Scientist: A helical leucine sits amid the nanobody's contacts on our target, the FAD assembly factor SdhE from Gammaproteobacteria.

The target sequence is: MDQREEWNRAKWASRRGLLELDLLLAPFVTEAFLELNAVLRQDYRELLFQDDQDLMEWIMGRSAITENRFLPVIEEIRRFHGIGA

The starting nanobody is: EVQLVESGGGLVQPGGSLTLSCAASGFIANIIIMAWYRQAPGKKRELVAGIIESGYAKYMDSVKGRFTISRDNAKNSVYLQMNSLRAEDTAVYYCATIYLGYNSRRGRFDVVDLWGQGTLVTVSS

A model of the two together, with the target as the first chain:
Amino acid sequence: MDQREEWNRAKWASRRGLLELDLLLAPFVTEAFLELNAVLRQDYRELLFQDDQDLMEWIMGRSAITENRFLPVIEEIRRFHGIGA
Amino acid sequence: EVQLVESGGGLVQPGGSLTLSCAASGFIANIIIMAWYRQAPGKKRELVAGIIESGYAKYMDSVKGRFTISRDNAKNSVYLQMNSLRAEDTAVYYCATIYLGYNSRRGRFDVVDLWGQGTLVTVSS
């Protein structure tokens, strides 16, 4: 899969029915996804299989994420929006 | 201590327009999202439109093309321009902001929701 197709698929998968989540993910994938290393890009794409409410709660820090491998990419999303230090 | 104050609600005929305004009574740092929600009688509160600092905005499907959200970052104010109003738009509209606030009891910054008291919009002939 070339990098442009990877990015287009990530952008499409970042569109969410929960509008608050869409507000957080769409600018992130547009502006930050290609700056991620390959491991983080893969983790981001796999993270998008999770339910909207779970993603929202993890990004906002209201619930503990159940799978530690996603912690680094959640941190990148939080950093992009200034949520975590 | 900081409060959100909505204004601009009222009675309007179908096809009419209103502008809702929301202002913070003080400074809020690190605002993540500013948004308008609405709640019609007997219904769940739903997000109408939201906007982040960069100006990126999203709308629920039923208001897309009719409503426009905008923000003034210097004043921590958010606006909702509502055009082509329909009876189904009748609701109490709430301003909300999600921001990073210091929690002195926990000794850290937490994500905080702040809500206004609401302003009634009635669309009726």

Numbering is sequential along each chain, with no antibody scheme. What surrounds that leucine?

Colleague: It is target L23, and binder I33, I52, Y56 and K58 all rest against it. These structures are computed rather than measured, so read every effect on binding as a prediction.

Scientist: Binder N30, in CDR1, has no stable contact with the target. Determine whether predicted binding rises after N30H.

Colleague: Yes, it rises, and this mutant becomes the baseline. H30 hydrogen-bonds to the backbone of target H81 and lies against G82. Anchoring that stretch probably outweighs the packing lost between binder I98 and target M60.

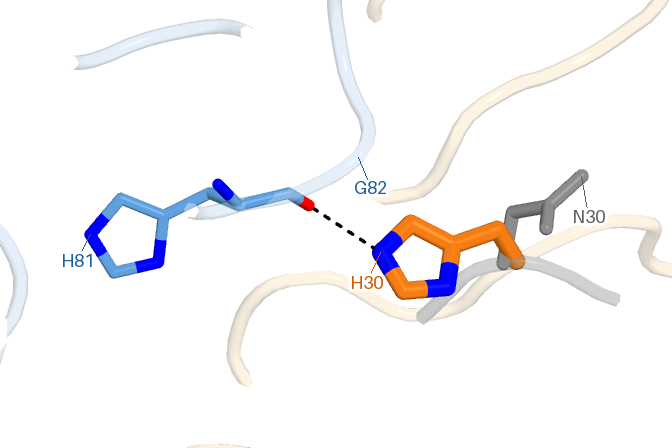
N30H beside target H81 and G82, with the old side chain gray, the new one orange and target residues blue. Each close-up shows one of several predicted models, with close polar atoms joined by dashes; the text follows the consensus of the predictions, so the two can differ.

Scientist: I33, in CDR1, sits against target L23 and L24. Does I33V make the nanobody a weaker binder?

Colleague: Yes, it is predicted to be weaker, so I33 stays. Valine only grazes both leucines. It is a carbon smaller, apparently too short to fill this hydrophobic spot.

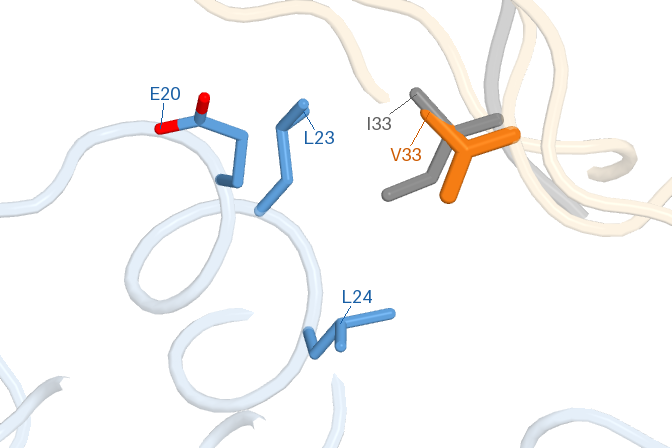
I33V with target E20, L23 and L24.

Scientist: Its neighbor I32 leans on target I83. Tell me if I32L compromises binding.

Colleague: Yes, modelled binding is compromised, and we keep I32. Leucine still meets I83, so the contacts don't explain the drop. Its different branching may suit the loop less well.

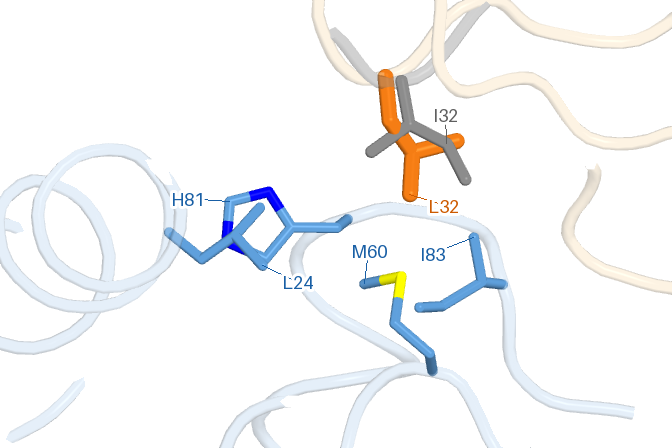
I32L with target L24, M60, H81 and I83.

Scientist: In CDR2, Y56 covers target L23, A26 and P27, while K58 touches L23 and forms a salt bridge with D22. Does binding rise after Y56F/K58R?

Colleague: Yes, it is predicted to rise, and both swaps join the baseline. F56 covers the same residues. R58 keeps lysine's contacts, though it approaches the like charge of target R15. Phenylalanine may suit the nonpolar patch, and arginine may pair better with D22, but this mutant can't separate them.

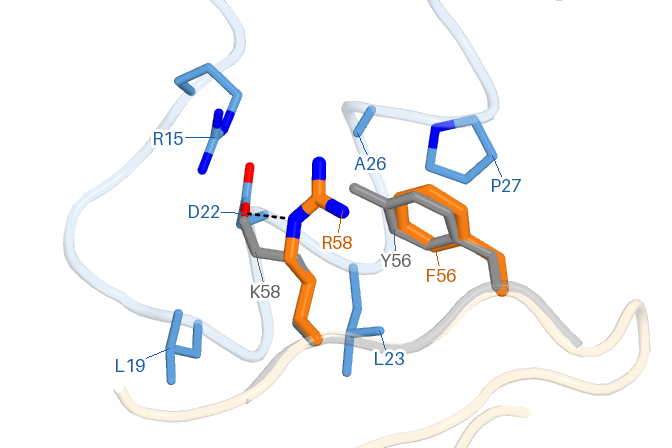
Y56F/K58R with target R15, L19, D22, L23, A26 and P27.

Scientist: I51 in CDR2 just brushes target L23, and V112 in CDR3 has no consistent target partner. Does I51A/V112Y weaken the binder?

Colleague: No, the prediction is a stronger one, and both carry forward. A51 still brushes L23, Y112 skims target R62, and binder I52 gains contact with target H81. The benefit may be indirect, and neither swap can claim it alone.

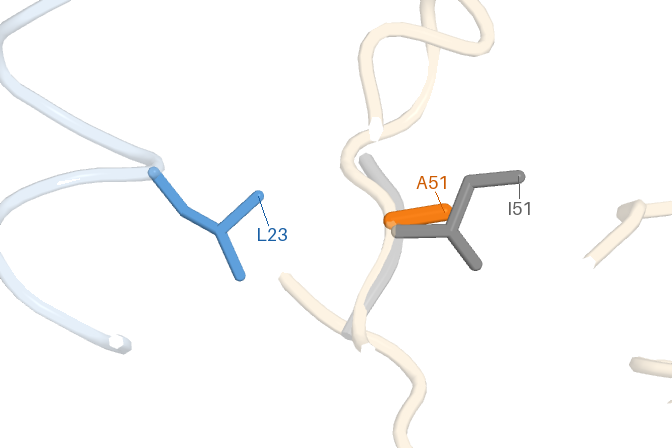
I51A with target L23.

Scientist: G50 in CDR2 grazes target L23, and I98 in CDR3 lightly meets M56, M60 and R62. Tell me if G50M/I98F compromises binding.

Colleague: Yes, predicted binding is severely compromised, so the baseline stands. The mutant can't be placed reliably on the target, leaving no contacts to interpret. Both swaps add bulk, and either might crowd the interface.

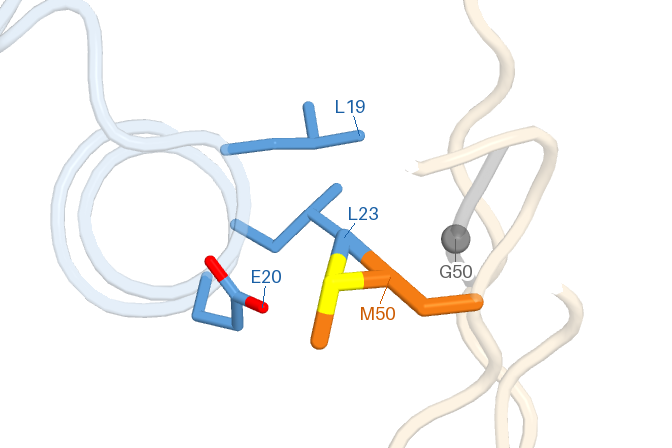
G50M with target L19, E20 and L23.

Scientist: Binder I33 contacts target L23 and L24, and F56 covers L23, A26 and P27. Determine whether binding rises after I33N/F56Y.

Colleague: No, computed binding falls steeply, and neither swap stays. N33 loses L24 and scarcely reaches L23, while Y56 keeps only A26 and P27. A polar amide facing leucines is my main suspect, since earlier designs accommodate Y56, but the effects aren't isolated.

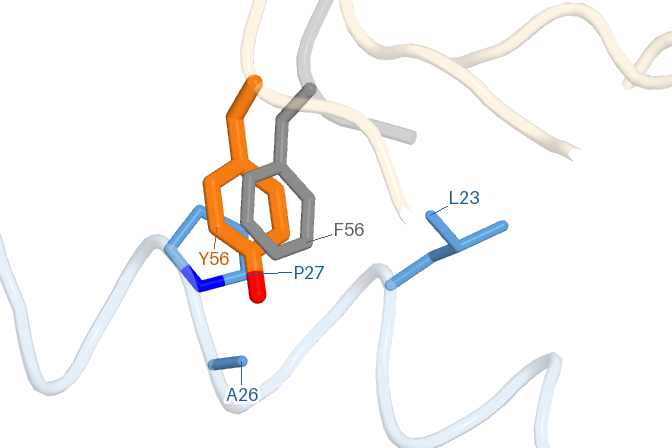
F56Y with target L23, A26 and P27.

Scientist: Binder A51 has only a glancing contact with target L23. Does A51F make a weaker binder?

Colleague: No, a stronger one by prediction, so F51 enters the baseline. It hardly touches L23 either. Binder framework residue Y37 gains packing against target E20, while binder I52 loses target H81. The ring may work within the nanobody, adjusting how its neighbors face the target.

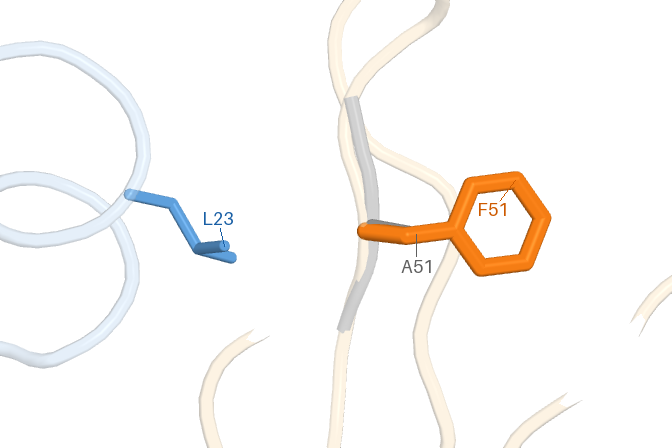
A51F with target L23.

Scientist: D113, in CDR3, forms a salt bridge with target R62. Tell me if D113G compromises binding.

Colleague: Yes, the predicted loss is large, and D113 stays. No trustworthy bound arrangement emerges. Glycine removes the charge that pairs with R62 and may also loosen the loop.

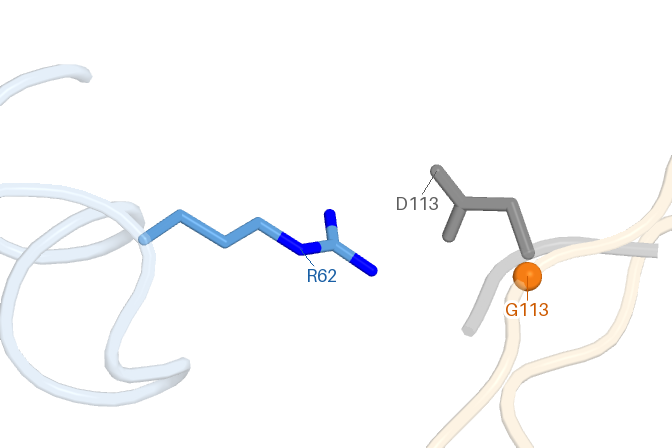
D113G laid onto the earlier design's pose, with target R62.

Scientist: Binder F51 only skims target L23. Does binding rise after F51I?

Colleague: No, it falls in the prediction, so we keep F51. Isoleucine skims L23 too, so direct contacts offer no explanation. Phenylalanine outranks both alanine and isoleucine, which would fit a role supporting CDR2.

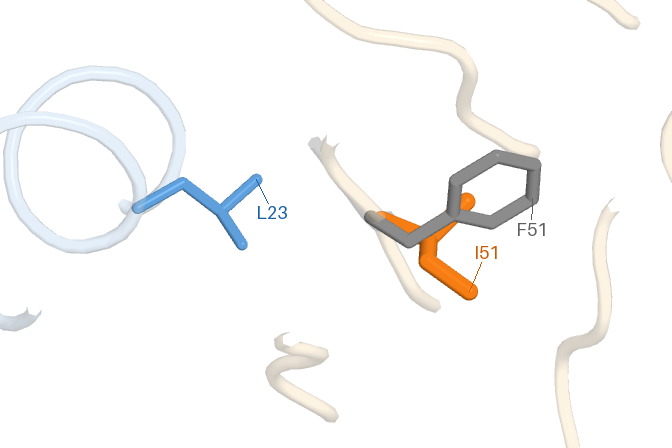
F51I with target L23.

Scientist: Binder H30 holds the target's H81 backbone and G82. Binder R58 now lies against L19 and L23 while pairing with D22. Does H30R/R58K weaken the binder?

Colleague: Yes, it is expected to be weaker, and the baseline holds. R30 reproduces histidine's contacts. K58 touches D22 and L23 but loses the salt bridge and L19. That points toward position 58 without clearing R30.

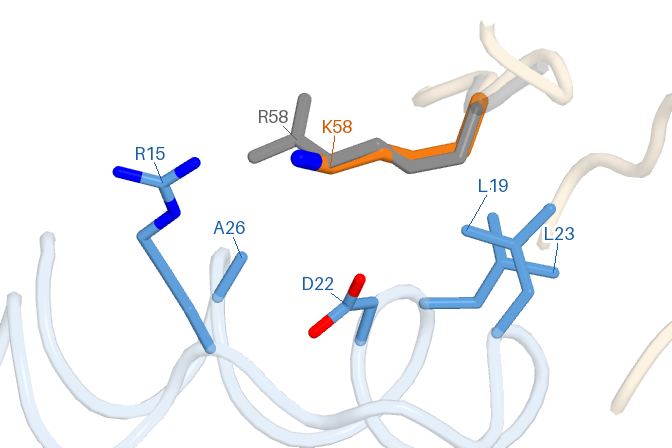
R58K with target R15, L19, D22, L23 and A26.

Scientist: Y59, in CDR2, makes marginal contact with target L19. Tell me if Y59L compromises binding.

Colleague: No, predicted binding is essentially intact, though without a gain Y59 stays. Leucine is just as marginal against L19, suggesting this side chain contributes little to the interface.

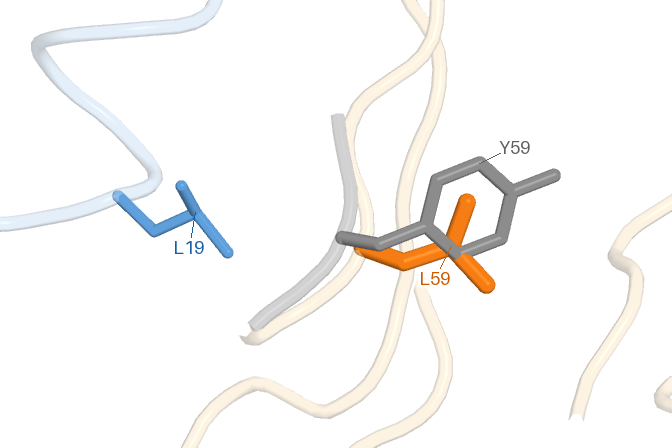
Y59L with target L19.

Scientist: Binder F51 brushes target L23, and R58 engages L19, D22 and L23. Determine whether binding rises after F51I/R58K.

Colleague: No, modelled binding falls sharply, and both swaps are dropped. I51 still brushes L23, while K58 keeps L23 and the D22 salt bridge but misses L19. The loss exceeds that of F51I alone, suggesting arginine's reach offers something beyond charge.

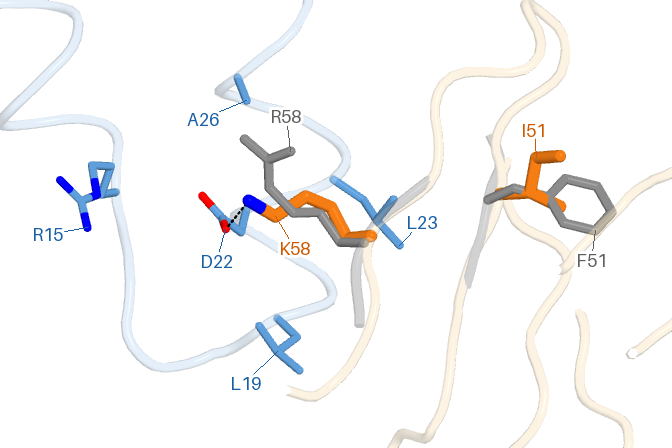
F51I/R58K with target R15, L19, D22, L23 and A26.

Scientist: In CDR3, V111 rests on target M60 and makes a backbone hydrogen bond to R62, which binder Y112 grazes. Does V111Y/Y112F make a weaker binder?

Colleague: Yes, far weaker by prediction, so neither is kept. Y111 lies against M60 and R62 without the hydrogen bond, and F112 has no lasting contact. Binder H30 also loses target G82, and binder R58 loses L19. A bulky ring at 111 may shift the nanobody, though the missing hydroxyl at 112 could matter too.

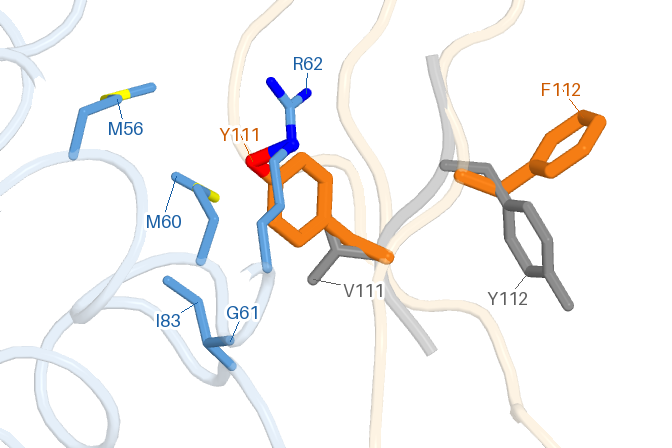
V111Y/Y112F with target M56, M60, G61, R62 and I83.

Scientist: Binder H30 meets target H81 and G82, while R58 meets L19, D22 and L23. Tell me if H30N/R58K compromises binding.

Colleague: Yes, computed binding suffers, and the baseline is unchanged. N30 lets go of the target, while K58 retains the salt bridge and L23 but not L19. Both losses plausibly contribute, consistent with the gain from N30H alone.

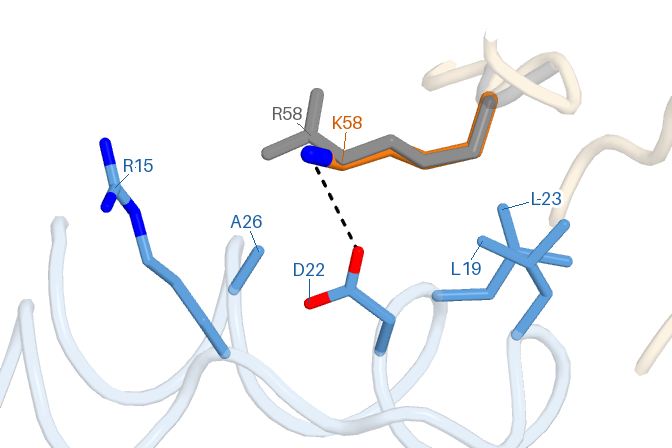
R58K beside target R15, L19, D22, L23 and A26.

Scientist: I52, in CDR2, nestles against target L23 and P27. Does binding rise after I52M?

Colleague: No, it is predicted to fall a long way, so I52 stays. Methionine trades P27 for L24. In CDR3, L100 gains target G82, and R108 and F109 gain G84, but binder H30 loses H81 and G82, and binder R58 loses L19. The longer side chain seems to reposition the nanobody, and the new contacts evidently don't compensate.

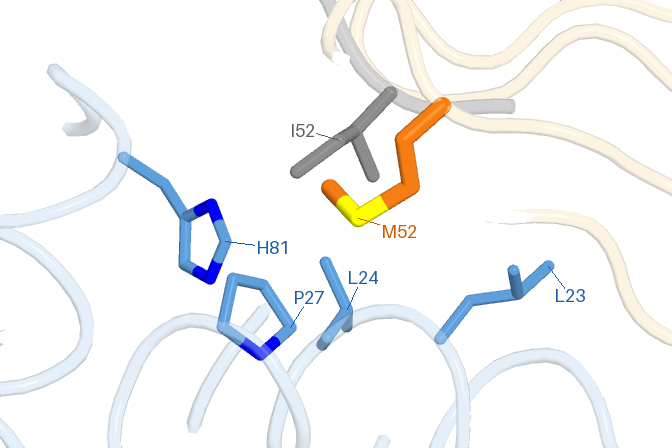
I52M with target L23, L24, P27 and H81.

Scientist: Binder F56 spans target L23, A26 and P27. Does F56L weaken the binder?

Colleague: Yes, it is modelled as much weaker, and F56 remains. Leucine finds no stable contact, and binder R58 loses target L19. Hydrophobicity alone seems insufficient here, where a broad ring can lie across the helix.

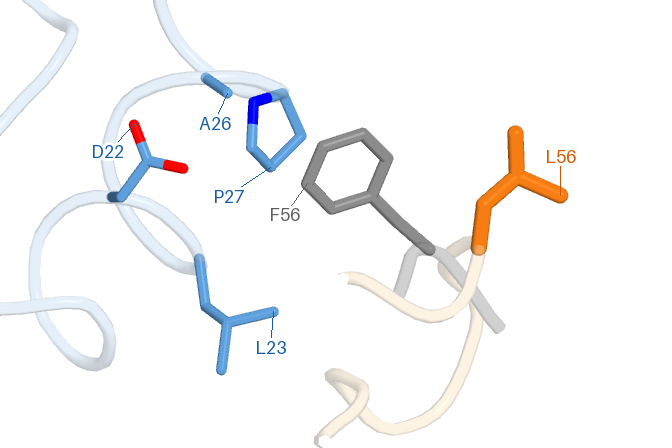
F56L with target D22, L23, A26 and P27.

Scientist: Binder I52 and F56 share target L23 and P27, and F56 also reaches A26. Tell me if I52T/F56H compromises binding.

Colleague: Yes, predicted binding is badly compromised, and neither swap is adopted. T52 touches target L23 and H81 but loses P27, and H56 disengages. Binder I98 gains target M60, while binder R58 loses L19. Both replacements are smaller and more polar, probably a poor match for this nonpolar surface, though their shares are unclear.

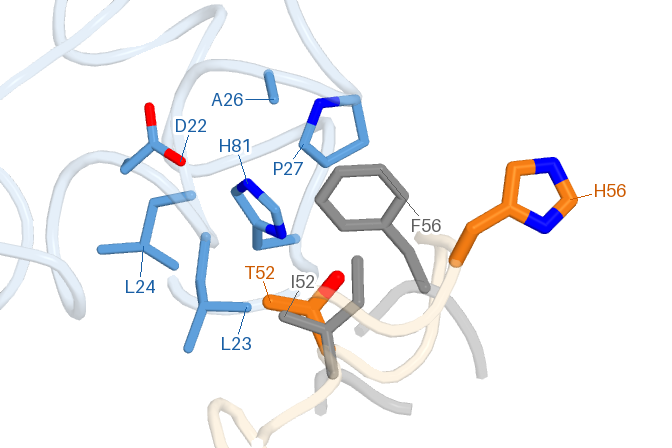
I52T/F56H with target D22, L23, L24, A26, P27 and H81.

Scientist: Which design ranks best overall?

Colleague: The one carrying N30H/I51F/Y56F/K58R/V112Y, which is predicted to bind far better than the start and has a confidently modelled interface.

Its sequence is: EVQLVESGGGLVQPGGSLTLSCAASGFIAHIIIMAWYRQAPGKKRELVAGFIESGFARYMDSVKGRFTISRDNAKNSVYLQMNSLRAEDTAVYYCATIYLGYNSRRGRFDVYDLWGQGTLVTVSS

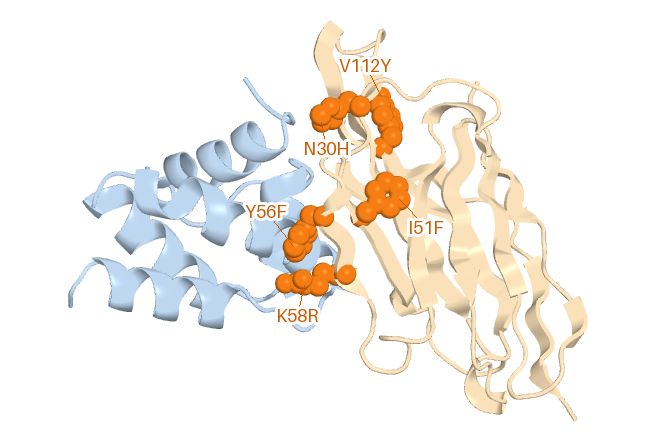
The whole final complex, with the target pale blue, the binder pale orange and side chains that differ from the start as orange spheres.

Scientist: So what does this target want from a binder?

Colleague: The predictions favor close-fitting nonpolar cover around target L23, L24, A26 and P27, supplied by isoleucines at binder 33 and 52 and phenylalanine at 56. Binder I32 and L100 cover target I83, V111 meets M60, and framework Y37 and L47 sit against E20.

Around that core, they favor polar anchors: histidine at binder 30 for the target's H81 backbone, arginine at 58 for D22, and aspartate at 113 for R62. Phenylalanine is preferred at 51 despite little direct contact, while 59 tolerates leucine, and the separate value of Y112 is unresolved.

They argue against smaller or more polar side chains on the nonpolar patch, and against losing D113. Added bulk at 50, 98 or 111 looks risky, though that evidence comes from paired swaps. Even conservative swaps such as I32L, I33V and I52M lower predicted binding, so match shape as well as chemistry.